# Tuning a minibinder against truncated hemoglobin YjbI

The target is YjbI, a group 2 truncated hemoglobin from Bacillus subtilis. The site spans several helices and their neighboring loops, mixing nonpolar, polar and charged side chains.

Target sequence: MGQSFNAPYEAIGEELLSQLVDTFYERVASHPLLKPIFPSDLTETARKQKQFLTQYLGGPPLYTEEHGHPMLRARHLPFPITNERADAWLSCMKDAMDHVGLEGEIREFLFGRLELTARHMVNQTEAEDRSS

Starting binder, 94 residues: GPKPKEVLRKKYKRKDLEKLMETDEVFKPIFSDRVELESVLNLFEPDDDITLTFYVEDGWVGYVLSVEGRSFIFVYDEKLPDEDLEKLYELGRQ

A model of the two together, with the target as the first chain:
């Protein structure tokens, strides 16, 4: 029988990860702080997010093989990302995790990394966003 | 648009990689935010082999860590001055 390195990805698997992402974008599509900054058709966004999260959790290199490195900081510089929007994004993710039944150590690992990532992307305060 | 270009792909022991992240003039600025990275590094033992891959686009550097066909993407990318990019390219040619 084969043994392999057990990446966090193996604790969630392809099917549950796909359900999580689809559930997440259903919430994004109706969230007043997020809907305006996302495409109206989220099909390609969700497909890329599934590839990204697969690799984010130590799965196959689906994202970089097709797209290269996401360069998220460079690509988000022109967009107003506030703590309020980061909070909304994380809330949608938490609600999606609840909905699909993602729990335990894999949930803590994924959400913990995503929270750090979301805070890293913040580039404006709410005061700067409102005054413009 | 264009995809970021792979410029280095090199295998290290985890413990050696961590030392380079702390001491190497090219690595230090790329790995300056260690909090997310540590959650992934803690999955490995000090003597485990980890492959580091650097990507560059328009002076921005991002990285991936991989083991046996599995990989961890990191969303942190840093803009480097041209002289540091040249050092990175030279390291990748070794």
């Amino acid at each position: 029988m084969g043994q392999s390195f057990n990446a966090p990805y193996e604790a969630i698997g392809e099917e549950l990860l796909s359900q999580l992402v689809d559930t997440f974008y259903e919430r994004v599509a109706s969230h007043p702080l997020l809907k305006p900054i996302f495409p109206s058709d989220l099909t390609e966004t969700a497909r890329k997010q599934k590839q990204f999260l697969t690799q984010y959790l130590g799965g196959p290199p689906l994202y970089t093989e097709e797209h290269g490195h996401p360069m998220l900081r460079a690509r988000h510089l022109p967009f107003p990302i506030t703590n309020e929007r980061a909070d909304a994004w994380l809330s949608c993710m938490k609600d999606a995790m609840d909905h699909v039944g993602l729990e335990g150590e894999i949930r803590e690992f994924l959400f913990g990394r995503l929270e750090l990532t979301a805070r890293h992307m913040v580039n404006q305060t709410e005061a700067e966003d409102r005054s413009s | 648009g264009p995809k970021p270009k792979e410029v280095l792909r090199k295998k290290y022991k985890r413990k050696d990689l961590e030392k380079l992240m702390e001491t190497d003039e090219v690595f230090k600025p790329i790995f300056s935010d260690r909090v997310e990275l540590e959650s992934v590094l803690n999955l490995f033992e000090p003597d485990d082999d980890i492959t580091l891959t650097f990507y560059v686009e328009d002076g921005w550097v991002g990285y991936v860590l991989s083991v046996e066909g599995r990989s961890f993407i990191f969303v942190y990318d840093e803009k480097l001055p041209d002289e540091d990019l040249e050092k990175l390219y030279e390291l990748g040619r070794q």

Every structure and outcome here comes from comparing computed models, not from measurement. Each step mutates the parent, the best design so far.

## Step 1

What does Y55T/S71M/V75T do?

Result: Predicted binding is weaker, and the parent stays. Binder T75 adds a hydrogen bond to target T117, but position 55 loosens against target H69, and position 71 loses its hydrogen bonds to target Q55, G58 and G59. These losses may outweigh the gain.

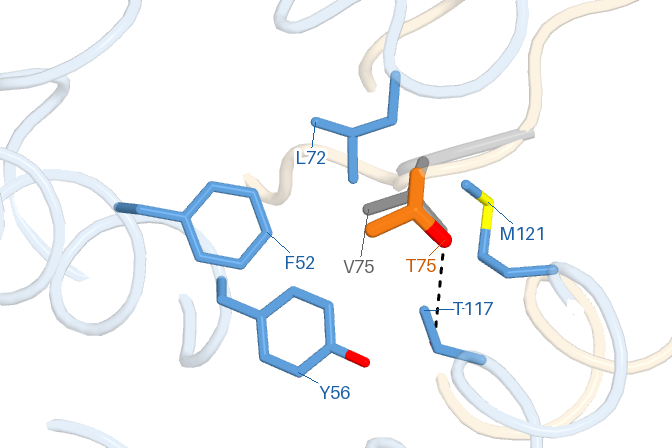
V75T among target F52, Y56, L72 and T117, with the old side chain gray, the new one orange and target residues blue. Only one of the repeated predictions is pictured each time, with dashes for its possible hydrogen bonds; the text goes by what most predictions agree on, which may be fewer bonds.

## Step 2

How does F74L/Y76G/E78V fare?

Result: It outperforms the parent in silico and replaces it. In this binder loop, L74 keeps the backbone hydrogen bond to target H69, G76 gives up most contact with target H120, and V78 no longer grazes target R73. The contacts do not explain the improvement.

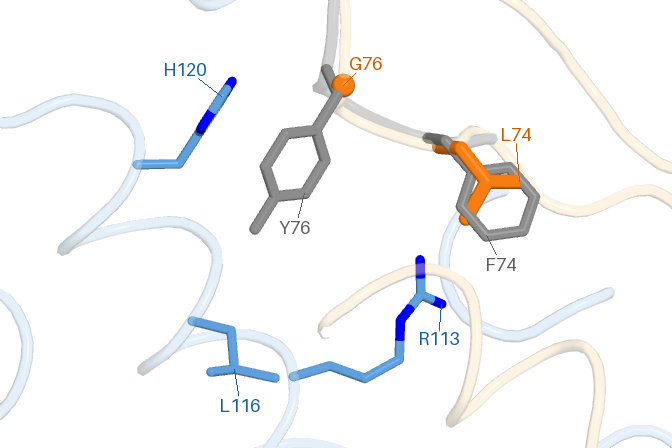
F74L/Y76G with target R113, L116 and H120.

## Step 3

What follows from P29A/R70H?

Result: Computed binding goes up, and both mutations carry forward. On binder strand 4, H70 still lies against target F5, adds target A7, and hydrogen-bonds to the target backbone at G58 instead of F5. Away from the interface, alanine may suit helix 2 better than proline, so either mutation could be responsible.

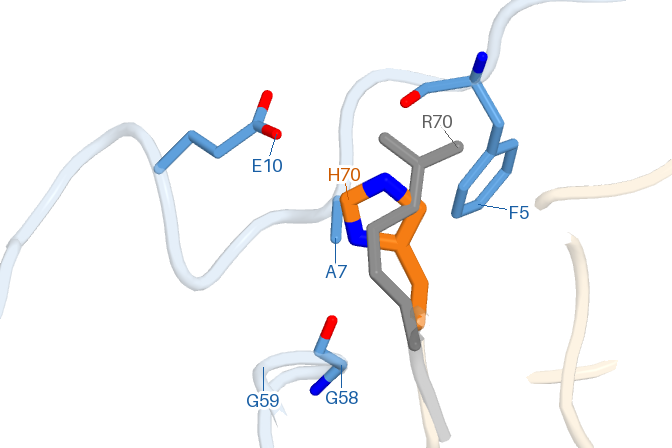
R70H with target F5, A7, E10 and G58.

## Step 4

What about K3T/S71Y?

Result: The pair is expected to reduce affinity sharply and is dropped. Binder Y71 keeps the backbone pairing with target G58 and G59 but loses serine's hydrogen bond to target Q55. Binder T3 loses one to the backbone of target E65.

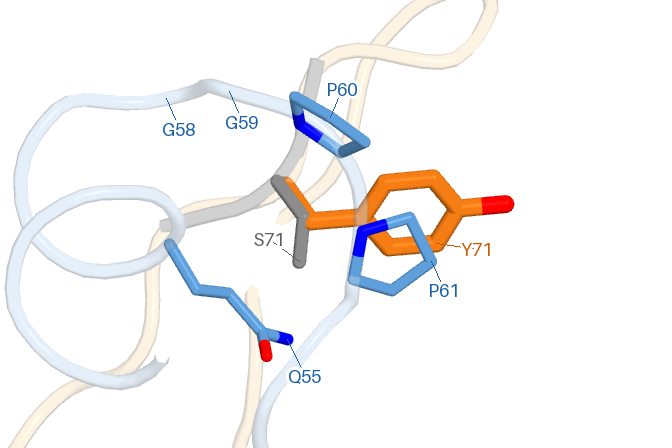
S71Y with target Q55, G58, G59 and P61.

## Step 5

How does K3L/F72S compare?

Result: It badly underperforms in silico, so the parent stays. Binder F72 nestles among target F5, P8, L57 and G58. Serine instead meets target Y56 and R113 in a shifted pose, probably because it cannot fill that nonpolar patch. Binder L3 also loses the bond to target E65.

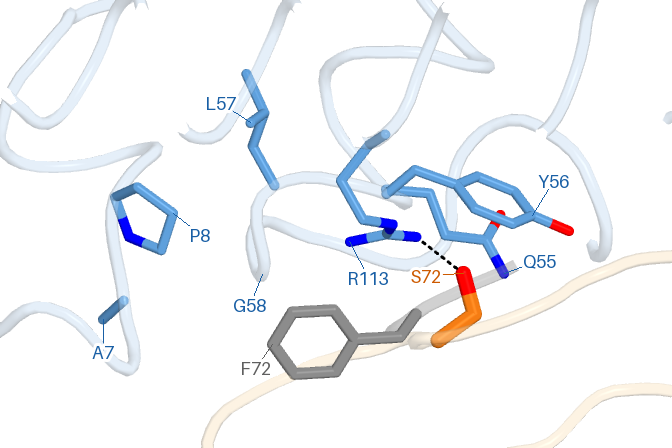
F72S with target P8, Y56, L57, G58 and R113.

## Step 6

What happens with G62F?

Result: Predicted binding is far weaker, and the mutation is dropped. Glycine on binder strand 3 just brushes target H69 and M71. With phenylalanine the binder cannot be placed reliably, suggesting too little room for a ring.

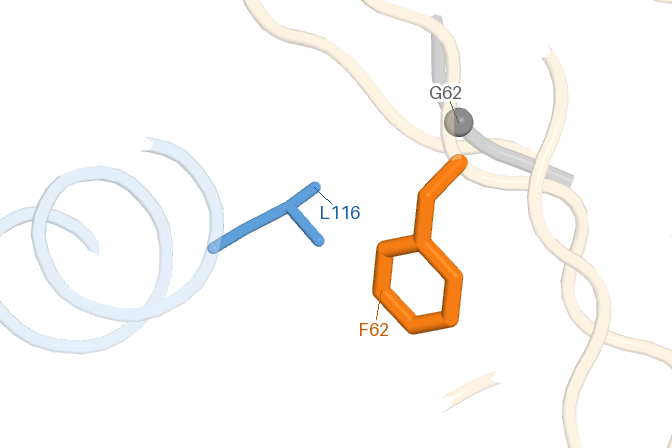
G62F with target L116, the parent overlaid on the new pose.

## Step 7

What does D77W do?

Result: It is predicted to be very harmful and is not kept. Binder D77 hydrogen-bonds to the backbone of target L72, R73 and A74, where a helix begins and a negative charge is generally welcome. Tryptophan presumably cannot cap that helix, and the modelled placement becomes uncertain.

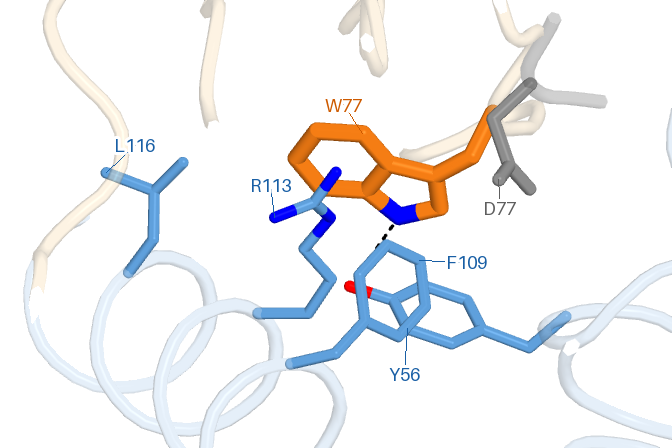
D77W with target Y56, F109, R113 and L116, the parent overlaid on the new pose.

## Step 8

How does D33N/G62Q/G76S fare?

Result: Computed binding goes down, leaving the parent in place. Binder N33 loses a hydrogen bond to target H120, which binder S76 only grazes. Binder Q62 presses on target H69, while binder K3 and P4 lose contacts with that loop. Crowding at position 62 would fit step 6, but is not isolated here.

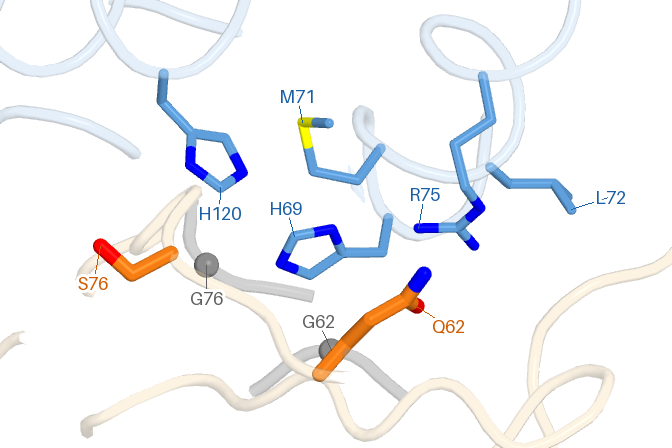
G62Q/G76S with target H69, M71 and H120.

## Step 9

What is the effect of S71R?

Result: It is expected to reduce affinity greatly and is dropped. The pose shifts, and arginine lies against target S4, F5 and A7, without serine's bonds to target Q55, G58 and G59. Methionine and tyrosine also lose the Q55 bond, suggesting that a small hydroxyl side chain suits this spot.

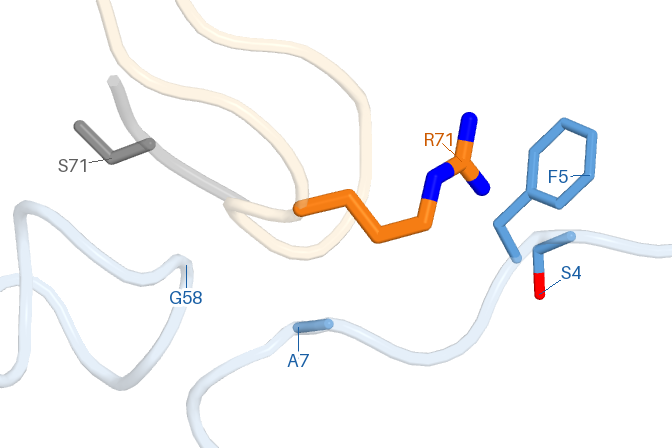
S71R with target S4, F5, A7 and G58, the parent overlaid on the new pose.

## Step 10

What about D33L?

Result: It is predicted to be harmless but no better, so the parent stays. This binder loop position trades a hydrogen bond to target H120 for packing against it, apparently an even exchange.

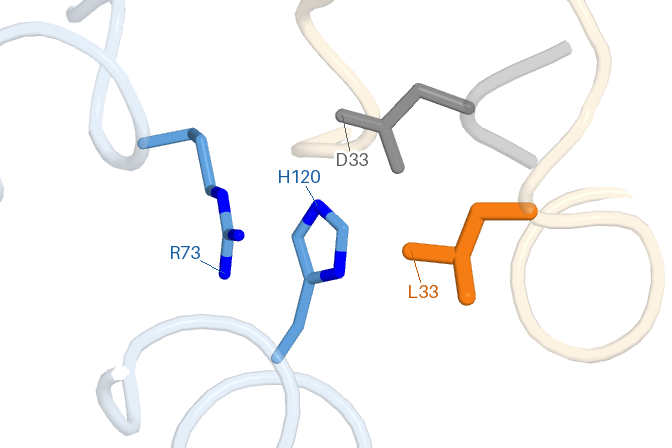
D33L with target R73 and H120.

## Step 11

How does V75A compare?

Result: Predicted binding is stronger, making this the new parent. Binder valine touches target F52, Y56, L72 and T117, whereas alanine keeps only T117. Binder D33 also settles against target H120. A smaller side chain may let the loop seat more easily, though the contacts do not establish this.

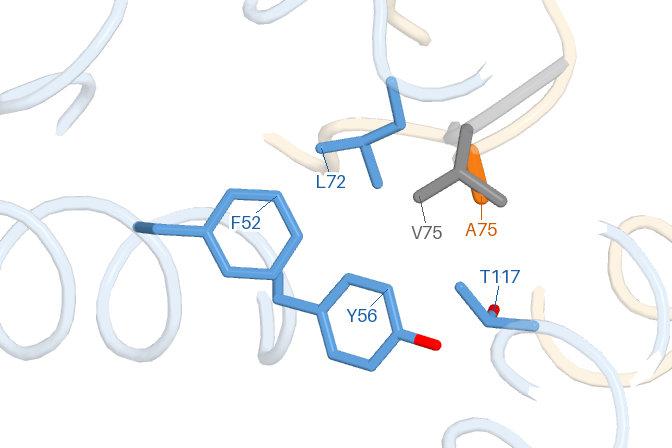
V75A with target F52, Y56, L72 and T117.

## Step 12

What follows from D33N/V35E/V67Y?

Result: Computed binding holds level, and nothing carries forward. Binder N33, E35 and Y67 rest on target H120, L116 and F5 respectively, just as their predecessors do.

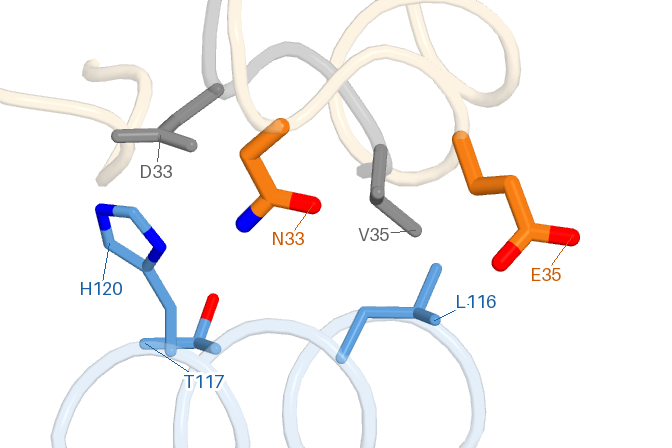
D33N/V35E with target L116, T117 and H120.

## Step 13

What does V67Y do alone?

Result: It matches the parent in silico and is not kept. Valine and tyrosine both reach target F5 from binder strand 3, so the ring seems to add little.

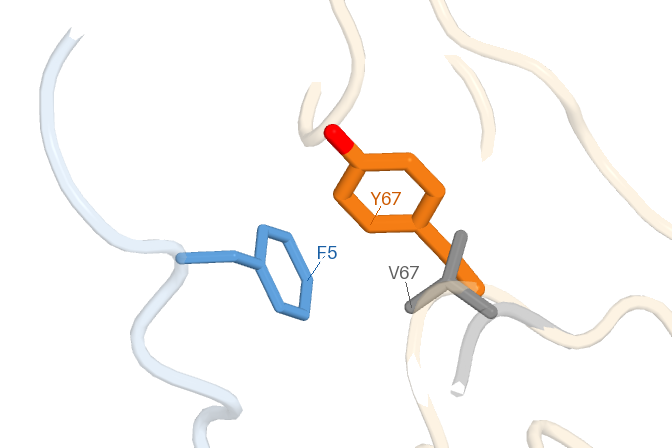
V67Y with target F5.

## Step 14

How does P4N/D33Y/F44W fare?

Result: Predicted binding is about the same, and the parent stays. The new binder residues hydrogen-bond to target H69, L116 and Q3 respectively. Lost packing, by position 4 on target M71 and position 44 on target F5, may offset this.

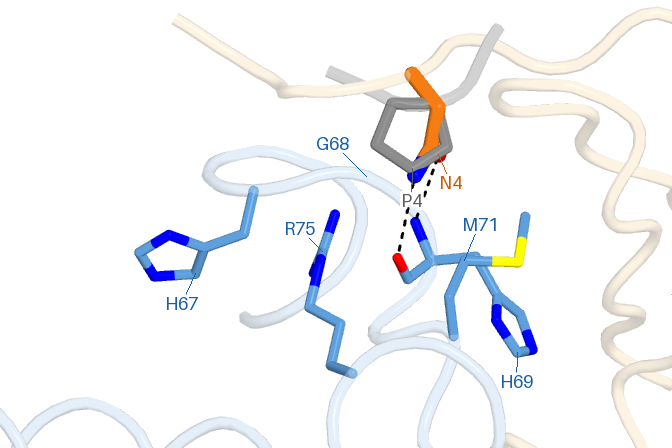
P4N with target G68, H69 and M71.

## Step 15

What happens with V40Y/F44L/W60V?

Result: Computed binding falls steeply, and the set is dropped. Binder W60 spreads across target R73, A74 and L77, whereas valine reaches only target M71 and A74. Binder L44 loses target F5. Binder Y40 hydrogen-bonds to target R113, which loses its salt bridge with binder E36. Any of these could contribute.

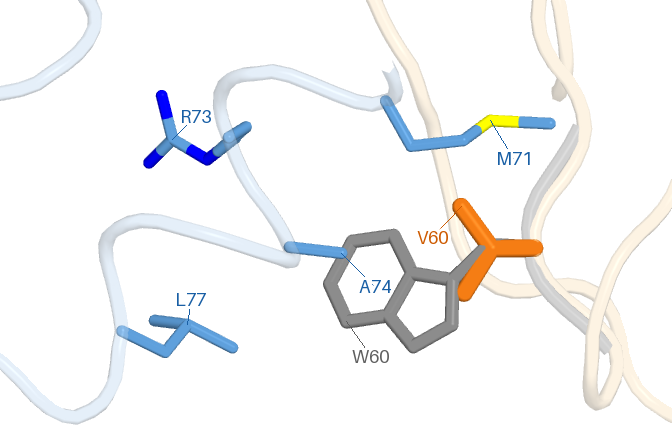
W60V with target M71, R73, A74 and L77.

## Step 16

What about E38M/V67Y?

Result: The pair is expected to leave affinity about unchanged and is not kept. On binder helix 3, neither residue at position 38 steadily touches the target, and position 67 still meets target F5.

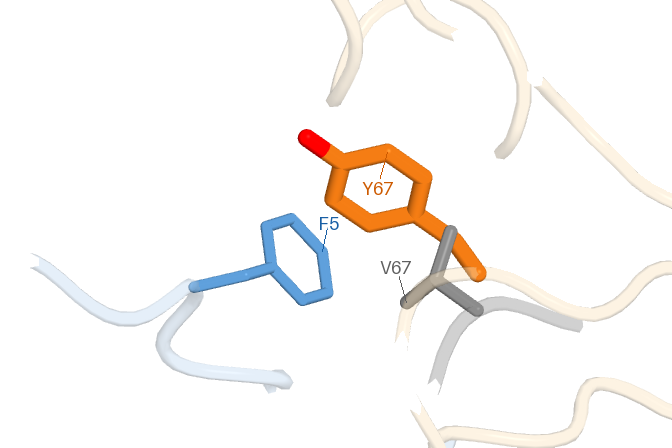
V67Y beside target F5.

## Step 17

How does K3S/P4T compare?

Result: It performs like the parent in silico, so the parent stays. Binder S3 lets go of target E66 and H67, while binder T4 keeps target G68 and H69 but not M71. A new backbone bond from binder G1 to target H67 may compensate.

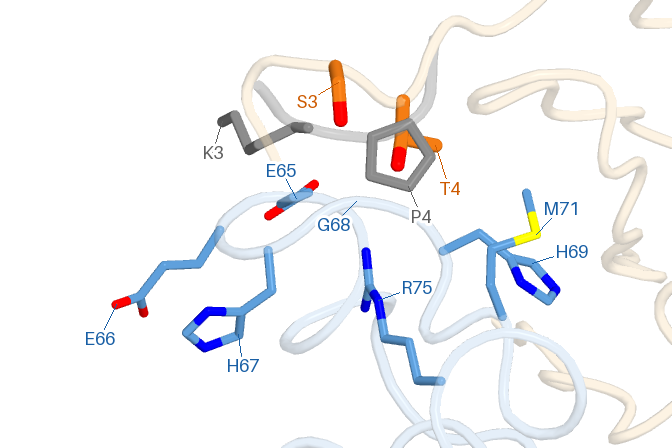
K3S/P4T with target E66, H67, G68, H69 and M71.

## Step 18

What does D33N do alone?

Result: It is predicted to be neutral and is not kept. Asparagine stays against target H120 and adds a hydrogen bond to it, suggesting that the negative charge is dispensable.

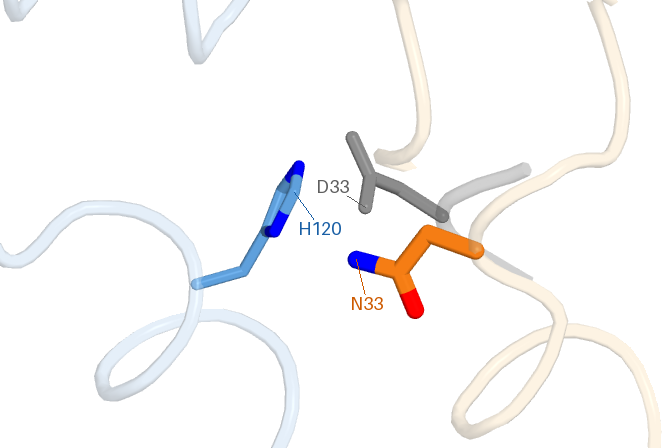
D33N with target H120.

## Step 19

What is the effect of H70L/I73S?

Result: Predicted binding is much weaker, and the parent stays. Binder I73 sits among target F52, Q55, Y63, T64 and P70, with backbone bonds to target Q55 and R113. Serine merely grazes R113, while binder L70 loses target F5, A7 and the bond to target G58. Emptying the largely nonpolar pocket is a plausible cause, but is not isolated.

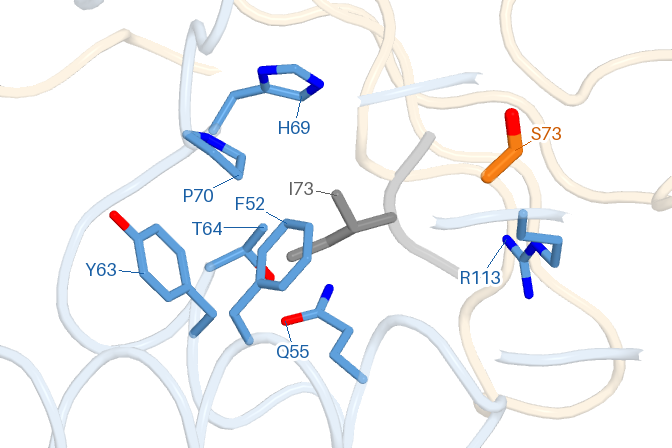
I73S with target F52, Q55, Y63, T64, P70 and R113.

## Which design comes out on top?

The step 11 design, carrying P29A/R70H/F74L/V75A/Y76G/E78V, far outperforms the start in silico and has a confidently predicted interface.

Final sequence: GPKPKEVLRKKYKRKDLEKLMETDEVFKAIFSDRVELESVLNLFEPDDDITLTFYVEDGWVGYVLSVEGHSFILAGDVKLPDEDLEKLYELGRQ

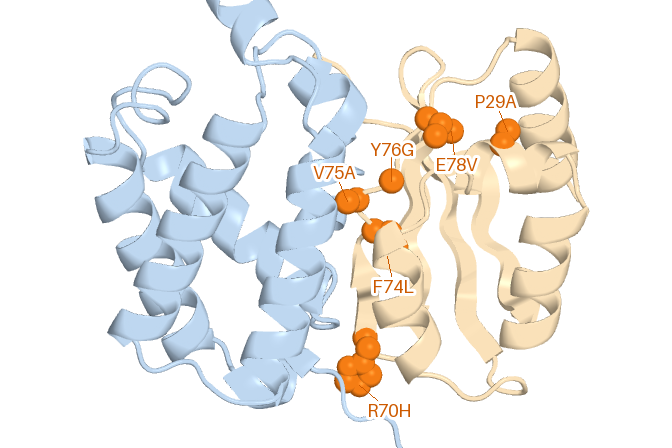
The final complex, with the target pale blue, the binder pale orange and side chains that differ from the start as orange spheres.

## What does this target want from a binder?

The predictions favor a strand that pairs with the target backbone at Q55, G58 and G59. Along it, the binder carries small, polar S71 and large, nonpolar F72 and I73. They also favor alanine over valine at binder position 75, glycine at 62, and D77 against the start of a target helix. Binder H70 near target F5 and A7, and the broad W60 ring on target R73, A74 and L77, look useful, though their evidence, like that for F72 and I73, comes from combined mutations.

Binder positions 3, 4, 33, 35, 38 and 67 tolerate some variation. The models disfavor bulk at 62, 71 and 77, and combinations that shrink the nonpolar side chains at 60, 72 or 73.